Target, single-stranded DNA-binding protein from Mycolicibacillus koreensis: MQAPASAPQYAAPAGVGGAHRGPAPQIGTMSSGGGSIPDAHFNKPLLFRINGVVRRTSNYEKDASGNKIEFDAPIVDYLVFDEAAGNIEEVRGVTIMQKNIRRDLVEKYVAGEQAVAAIATHHRNPESAYSNAAKVLRPLDDENTTYGAEWTISTLRDVAIDEYHWWDRG

Starting binder, a 70-residue minibinder: MDIIFDPAQTFDPEEKDVARETIENFADDNPDFAADDDNFAIVSLEDGALVVRYYNAKGKRVAEHLMPRQ

A model of the two together, with the target as the first chain:
């Protein structure tokens, strides 16, 4: 399985574009205080670029023999399209550990898809006797999400290309 | 983090699944806590509620989540 041929480029440093002091490049963020996709990024359009897969072990699940469960986890960059805040946020170099979400992204990567547009949501099984909910990804325009009306897959892709240089325009 | 289902009780498959899902969400929100093998979570049934309590290595309870039946 191959990633697309070209690596995206970062935007020019802010100091260059605005005659502004030299920029710090964004420091890679691997949050140690939250999950892979924090709740603040839920219910908003996300565009993932899947850079690879790594083998990880669970911090809490064990098999019948008492060994920590091993699984594949995707390494991604993603854009968060926060219409309410009026901004786009880029998060880079995140290993997605959330069970349902990592499974979906790994499946897309193995199928040869580098990019995935989705919304992270909480899904409660309506037949459950309890009020718990799972963290899941839903495709854009899924009837169970309330966001995505103003953001199409084409629009998200254009931003990634033109503003974040994730890919070359083809 | 270890997950301990109270050995004095019996849990059905839904109760186990709900507890694991709740613990997954907690671990996602508290990754350093979850990564420490000396920390643990105890799952119990109390008055019709499924309860998960989280303890650090010193045995101090640091969090709890009660899930009453709907």

The site on the target is mostly loop: N59 through K62, R124, S128 through A133, and S36 and Q98. Helical K99 and strand residues A134 and K135 complete it. All structures and binding outcomes here are computed, not measured. Each candidate carries replacements in the binder and is compared with the parent, the best design so far.

The first candidate carries E21→V, D29→K and D37→N, and it would seem to leave predicted affinity far lower. In helix 1, V21 still touches target A134 but gives up the glutamate's hydrogen bond to N132, while K29 loses the salt bridge to target K135. Loop residue N37 holds target K68 by a hydrogen bond in place of a salt bridge. The lost charge pairs may be the cost, though no replacement is isolated.

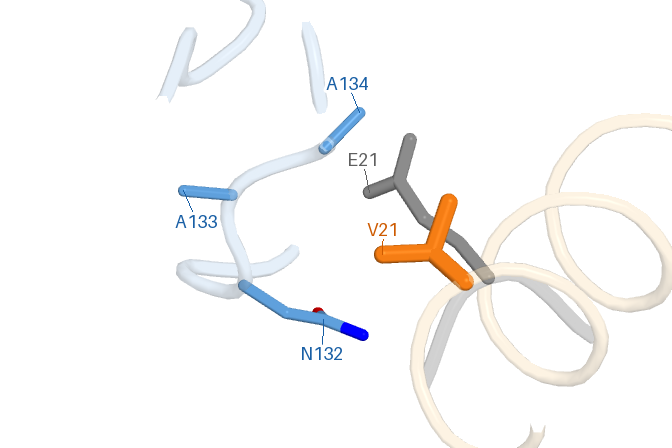
E21→V beside target N132, A133 and A134, with the old side chain gray, the new one orange and target residues blue. These views use one predicted model apiece and draw its polar contacts as dashes; a bond that most other predictions lack is treated as absent in the text.

After D2→Y and E24→F, the binder shows a large predicted loss in affinity. The model cannot place it reliably, so the new contacts are unknown. In the parent, D2 on strand 1 pairs with target K62, and E24 on helix 1 lies against target Y60 and K99. Aromatic rings remove negative charge beside these lysines, a plausible cause.

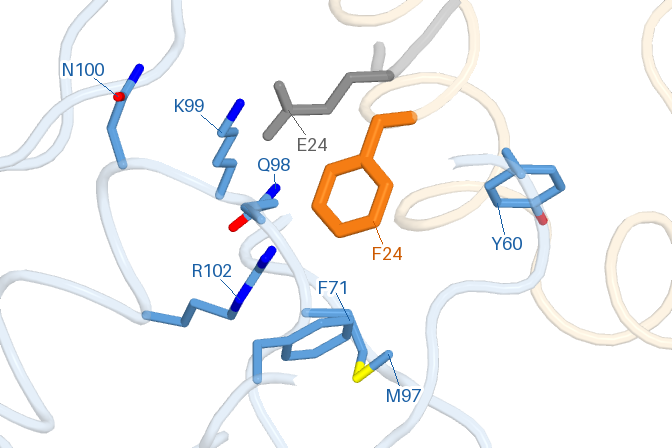
E24→F among target residues including Y60, Q98 and K99.

The E24→W, A35→G candidate is predicted to bind less tightly than the parent. W24 covers target Y60, E61 and K99 and hydrogen-bonds to E61, but binder D28 loses its hydrogen bond to target Q98 and its salt bridge to K135. The bulky ring may unsettle that neighbor. Position 35, in helix 2, only grazes target N59 either way.

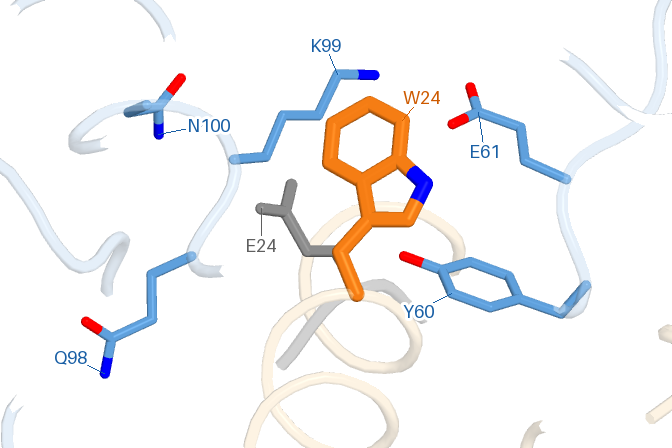
E24→W with target Y60, E61, Q98, K99 and N100.

Benchmarked against the parent, E24→N with A35→L ranks lower for predicted binding. N24 hydrogen-bonds to target Y60 but no longer reaches K99, and binder D28 again lets go of target Q98. L35 gains contact with target N59, apparently too little to compensate.

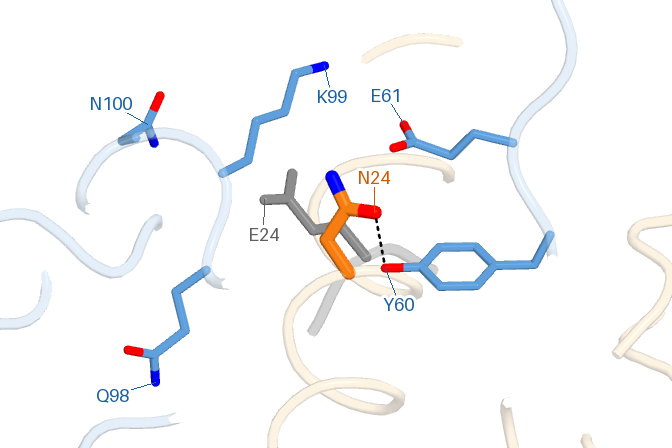
E24→N with target Y60, E61, Q98, K99 and N100.

Under E24→D and Q70→R, the modelled interface becomes stronger, and this candidate becomes the parent. The binder settles into a somewhat different position. D24 hydrogen-bonds to target Y60 and forms a salt bridge with K99, despite the like charge of E61 nearby. At the C-terminus, R70 keeps the backbone hydrogen bond to target A129 and rests against R124, where glutamine made a hydrogen bond. The short acid's new pairing is the more obvious explanation, though the replacements come together.

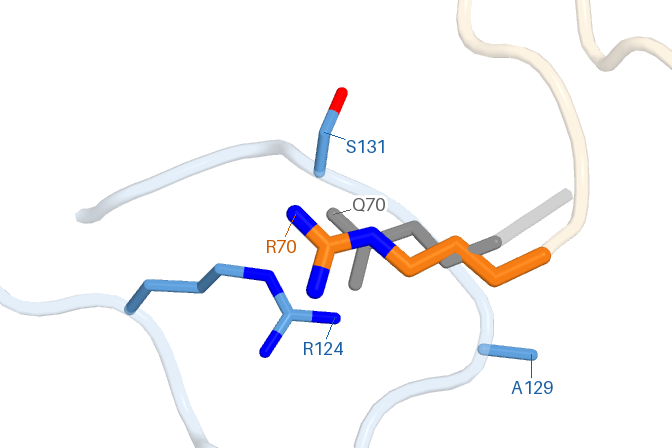
Q70→R with target R124, A129 and S131, the old binder overlaid on the new pose.

The I3→V, M67→D candidate is set against the parent, and its predicted binding is about the same, so neither replacement is kept. On strand 4, methionine only skims the target, whereas D67 hydrogen-bonds to the S131 side chain and the backbone of S131 and N132. On strand 1, the smaller V3 nearly loses target Y60. The binder also moves, and its E15 loses a hydrogen bond to target Y130. Gains and losses may cancel.

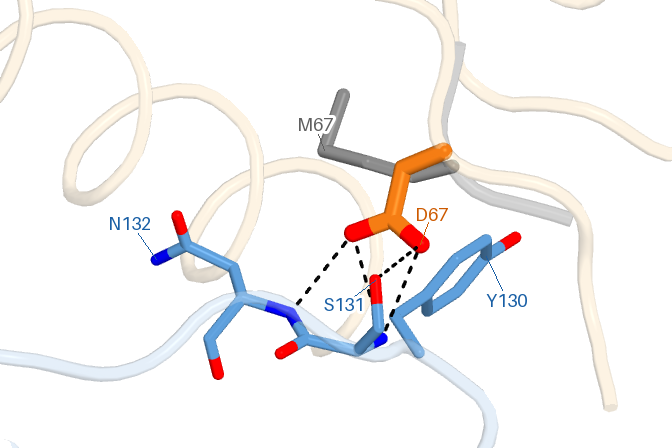
M67→D with target Y130, S131 and N132.

It would seem that F40→Y with R70→Q leaves predicted affinity where it was, and the parent stands. Position 40, on strand 2, has no lasting contact with the target. Q70 recovers its hydrogen bond to target R124 and keeps the backbone link to A129. This suggests that the earlier gain owes more to D24 than to R70.

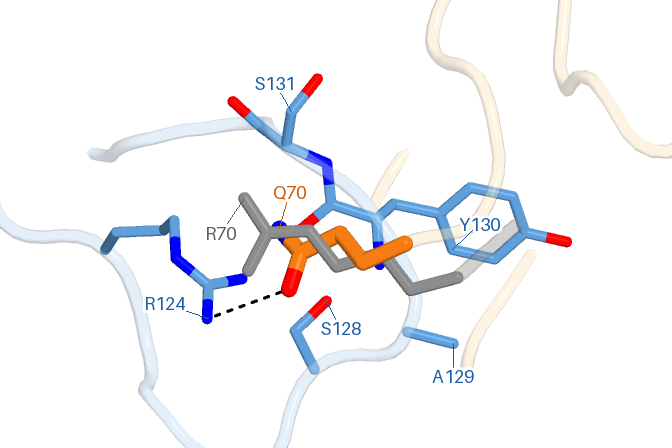
R70→Q with target R124 and S128 through S131.

After A34→V, D37→A and M67→D, the binder shows a predicted gain in affinity, and all three pass into the new parent. The binder repositions, with V34 on helix 2 reaching target Y60 and D67 again bonding to target S131 and N132. A37 gives up the salt bridge to target K68, which therefore looks dispensable. D67 brought no net gain alongside V3, so the difference may lie in fuller nonpolar cover of Y60.

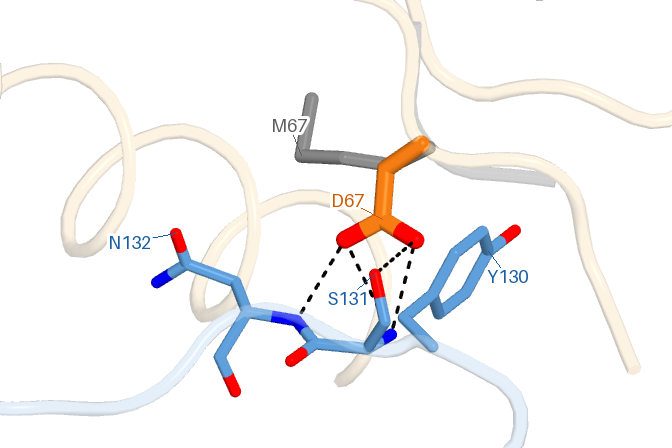
M67→D beside target Y130, S131 and N132.

The A35→E, L45→N candidate is predicted to bind far less tightly than the parent. E35 touches target N59, while N45 on strand 2 loses leucine's faint contact with target Y130. Binder D28 and D67 also ease away from target K135 and S131, respectively. These small changes do not explain so large a drop; a polar residue at 45 may disturb the binder's own fold.

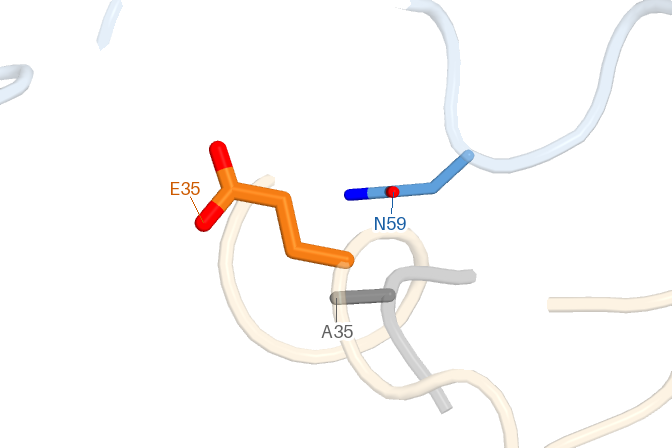
A35→E next to target N59.

Benchmarked against the parent, E21→D with D32→E ranks lower for predicted binding. E21 hydrogen-bonds to target N132 and lies against A134, whereas D21 scarcely reaches N132. Position 32, in helix 2, stays clear of the target, so the lost reach at 21 is the likelier cause.

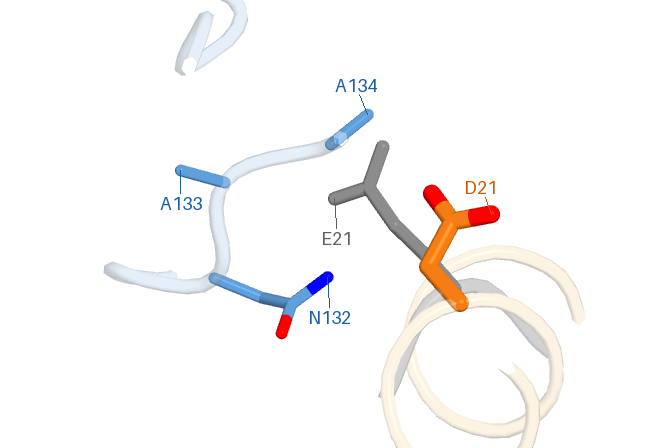
E21→D with target N132, A133 and A134.

Under E14→M, E21→D and L50→I, the modelled interface becomes much weaker. M14, in helix 1, still touches target Y130 but loses the acid's hydrogen bonds to S128 and the A129 backbone. D21 again falls short, and binder D67 detaches from target S131. I50 on strand 3 preserves contact with target Y130. The loss of polar anchors along this loop probably matters most.

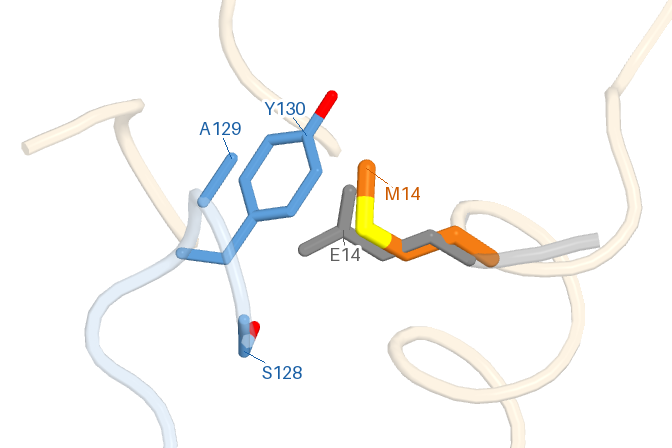
E14→M with target S128, A129 and Y130.

The E15→K, D28→N, R69→K candidate is set against the parent, and its predicted binding is far inferior. No dependable complex emerges. In the parent, E15 on helix 1 and R69 in the tail flank target Y130, and D28 engages target Q98 and K135. Asparagine cannot form that salt bridge to K135, although the charge reversal at 15 could also contribute.

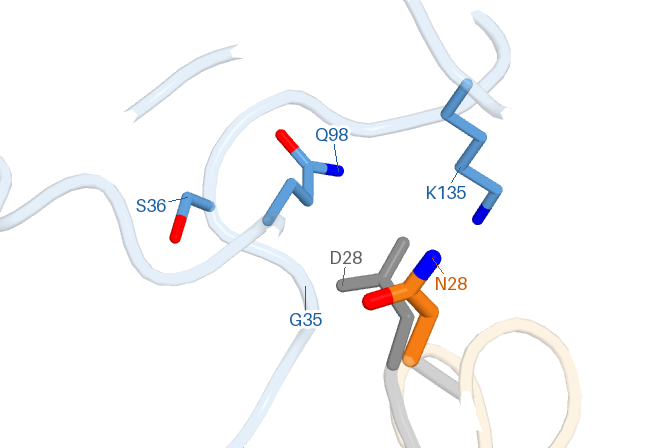
D28→N with target G35, S36, Q98 and K135, the candidate overlaid on the parent's pose.

It would seem that D2→L, E21→F and V34→K leave predicted affinity far lower. The binder's placement is uncertain, so only the parent's contacts offer clues. L2 cannot pair with target K62, F21 brings a large ring to the N132–A134 stretch, and K34 puts a charge where valine meets target Y60. Any of these could be responsible.

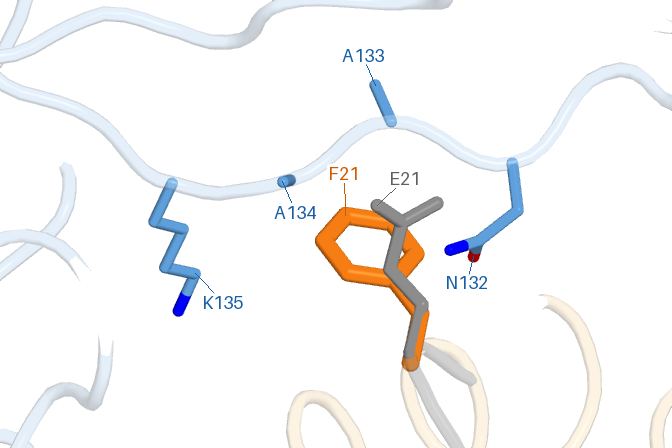
E21→F with target N132 through K135, the candidate overlaid on the parent's pose.

After D28→E and R70→F, the binder shows a large predicted loss in affinity, with no trustworthy bound arrangement. E28 keeps the charge but adds length, which may spoil the fit to target Q98 and K135. F70 substitutes a nonpolar ring at a terminus held by a backbone bond to target A129. Their effects cannot be separated.

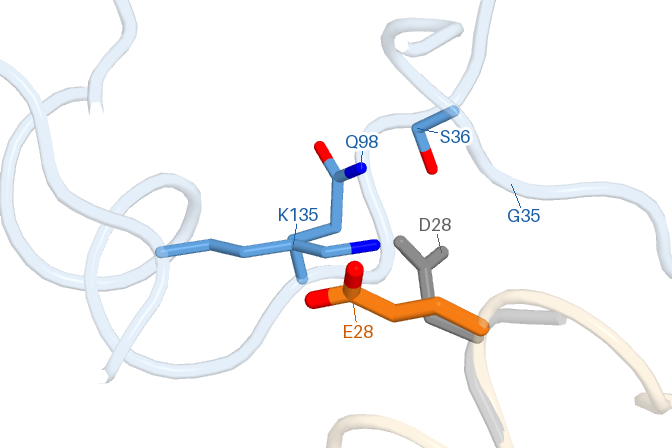
D28→E with target G35, S36, Q98 and K135, the candidate overlaid on the parent's pose.

The D24→W, V34→A candidate is predicted to bind far less tightly than the parent. W24 spreads across target Y60, E61 and K99 but sacrifices the K99 salt bridge and the Y60 hydrogen bond. A34 withdraws from target Y60, and binder D28 and E21 lose hydrogen bonds to target Q98 and N132, respectively. Broader contact seems a poor substitute for specific polar pairing here.

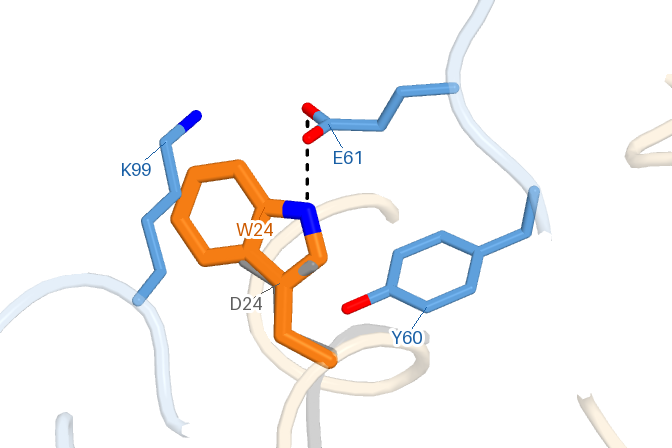
D24→W with target Y60, E61 and K99.

Benchmarked against the parent, D32→E, V34→E and R69→N rank far lower for predicted binding. The model finds no convincing way to dock this candidate. E34 puts a charge at the nonpolar contact with target Y60, and N69 shortens a side chain that lay along target A129 and Y130. Both are more plausible causes than E32, whose position is off the parent's interface.

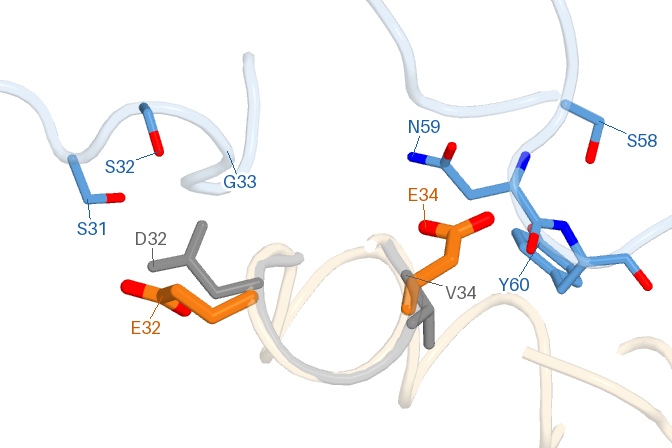
V34→E and D32→E near target S31 through G33 and S58 through Y60, the candidate overlaid on the parent's pose.

Under E14→D and E21→V, the modelled interface becomes stronger, and both enter the parent. D14 keeps the hydrogen bonds to target S128 and the A129 backbone and fits closer to S128. V21 trades a hydrogen bond for nonpolar contact along target N132, A133 and A134, while binder E15 regains its bond to target Y130. Valine also appeared in the first candidate, so that loss probably reflects its companions or the different parent.

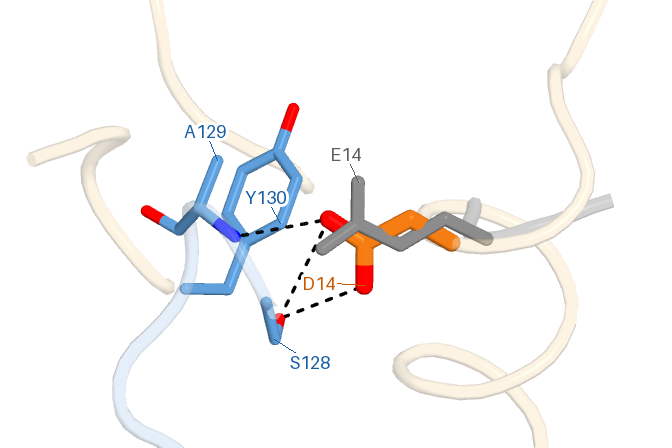
E14→D with target S128, A129 and Y130.

The M1→D, I23→L candidate is set against the parent, and its predicted binding is far inferior. Its position on the target is unresolved. In the parent, N-terminal M1 and I23 on helix 1 both touch target Y60, and M1 makes a backbone hydrogen bond to target N59. Adding charge and altering branching may disrupt the nonpolar cluster around the ring.

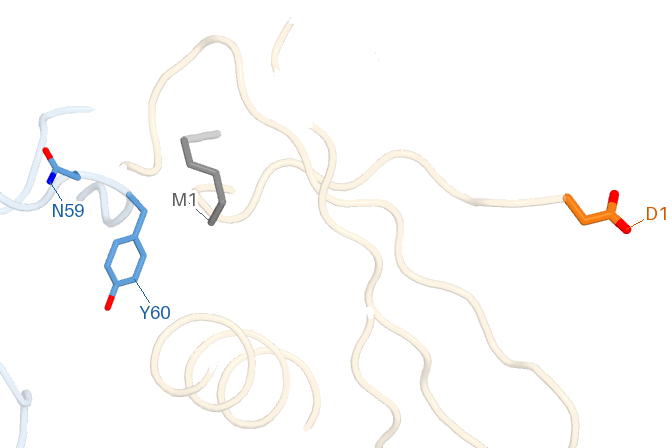
M1→D with target N59 and Y60, the candidate overlaid on the parent's pose.

It would seem that D24→N, L45→H and R70→K leave predicted affinity lower. N24 keeps the hydrogen bond to target Y60 but loses the K99 salt bridge, and binder D28 releases target Q98. H45 makes no sustained target contact, and K70 stays on target A129 while leaving R124 and Y130. The result is consistent with a need for charge at 24, without isolating it.

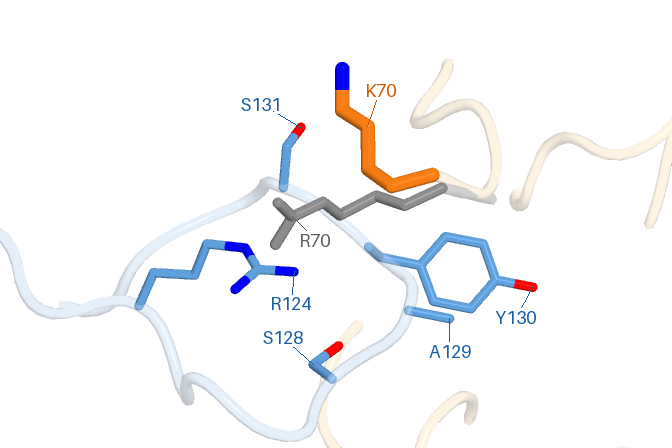
R70→K with target R124 and S128 through S131.

The best design is the standing parent, which carries E14→D, E21→V, E24→D, A34→V, D37→A, M67→D and Q70→R. It is predicted to bind far better than the start, and its interface is modelled with confidence.

Final binder: MDIIFDPAQTFDPDEKDVARVTIDNFADDNPDFVADADNFAIVSLEDGALVVRYYNAKGKRVAEHLDPRR

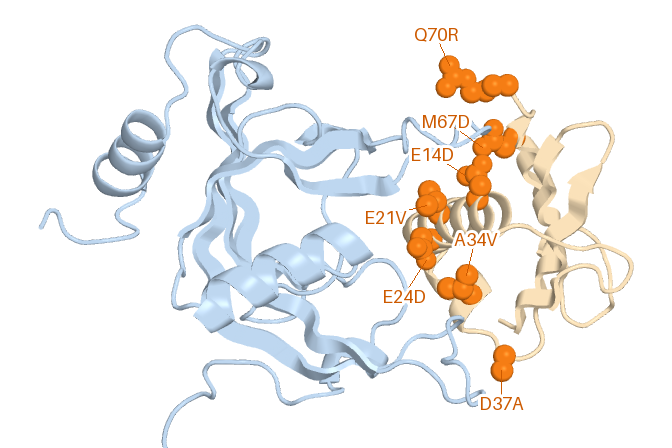
The whole final complex, with the target pale blue, the binder pale orange and side chains that differ from the start as orange spheres.

The predictions favor a binder that encloses two target tyrosines and secures the surroundings with short acids. Target Y60 takes nonpolar side chains from binder M1, I3, I23, A27 and V34. Target Y130 is surrounded by binder E15, V18, L50 and R69, while binder D14 and D67 hydrogen-bond to the loop on either side of it. Binder D2, D24 and D28 pair with target K62, K99 and K135, respectively. Compact V21 suits target N132 through A134, and position 70 accepts arginine or glutamine, its backbone bonding to target A129.

Since replacements always come in groups, the cautions are inferences. The predictions disfavor aromatic or neutral residues at binder position 24, loss of the acid at 2 or 14, departures from aspartate at 28, aspartate or phenylalanine at 21, charge at 1 or 34, and polar residues at 45.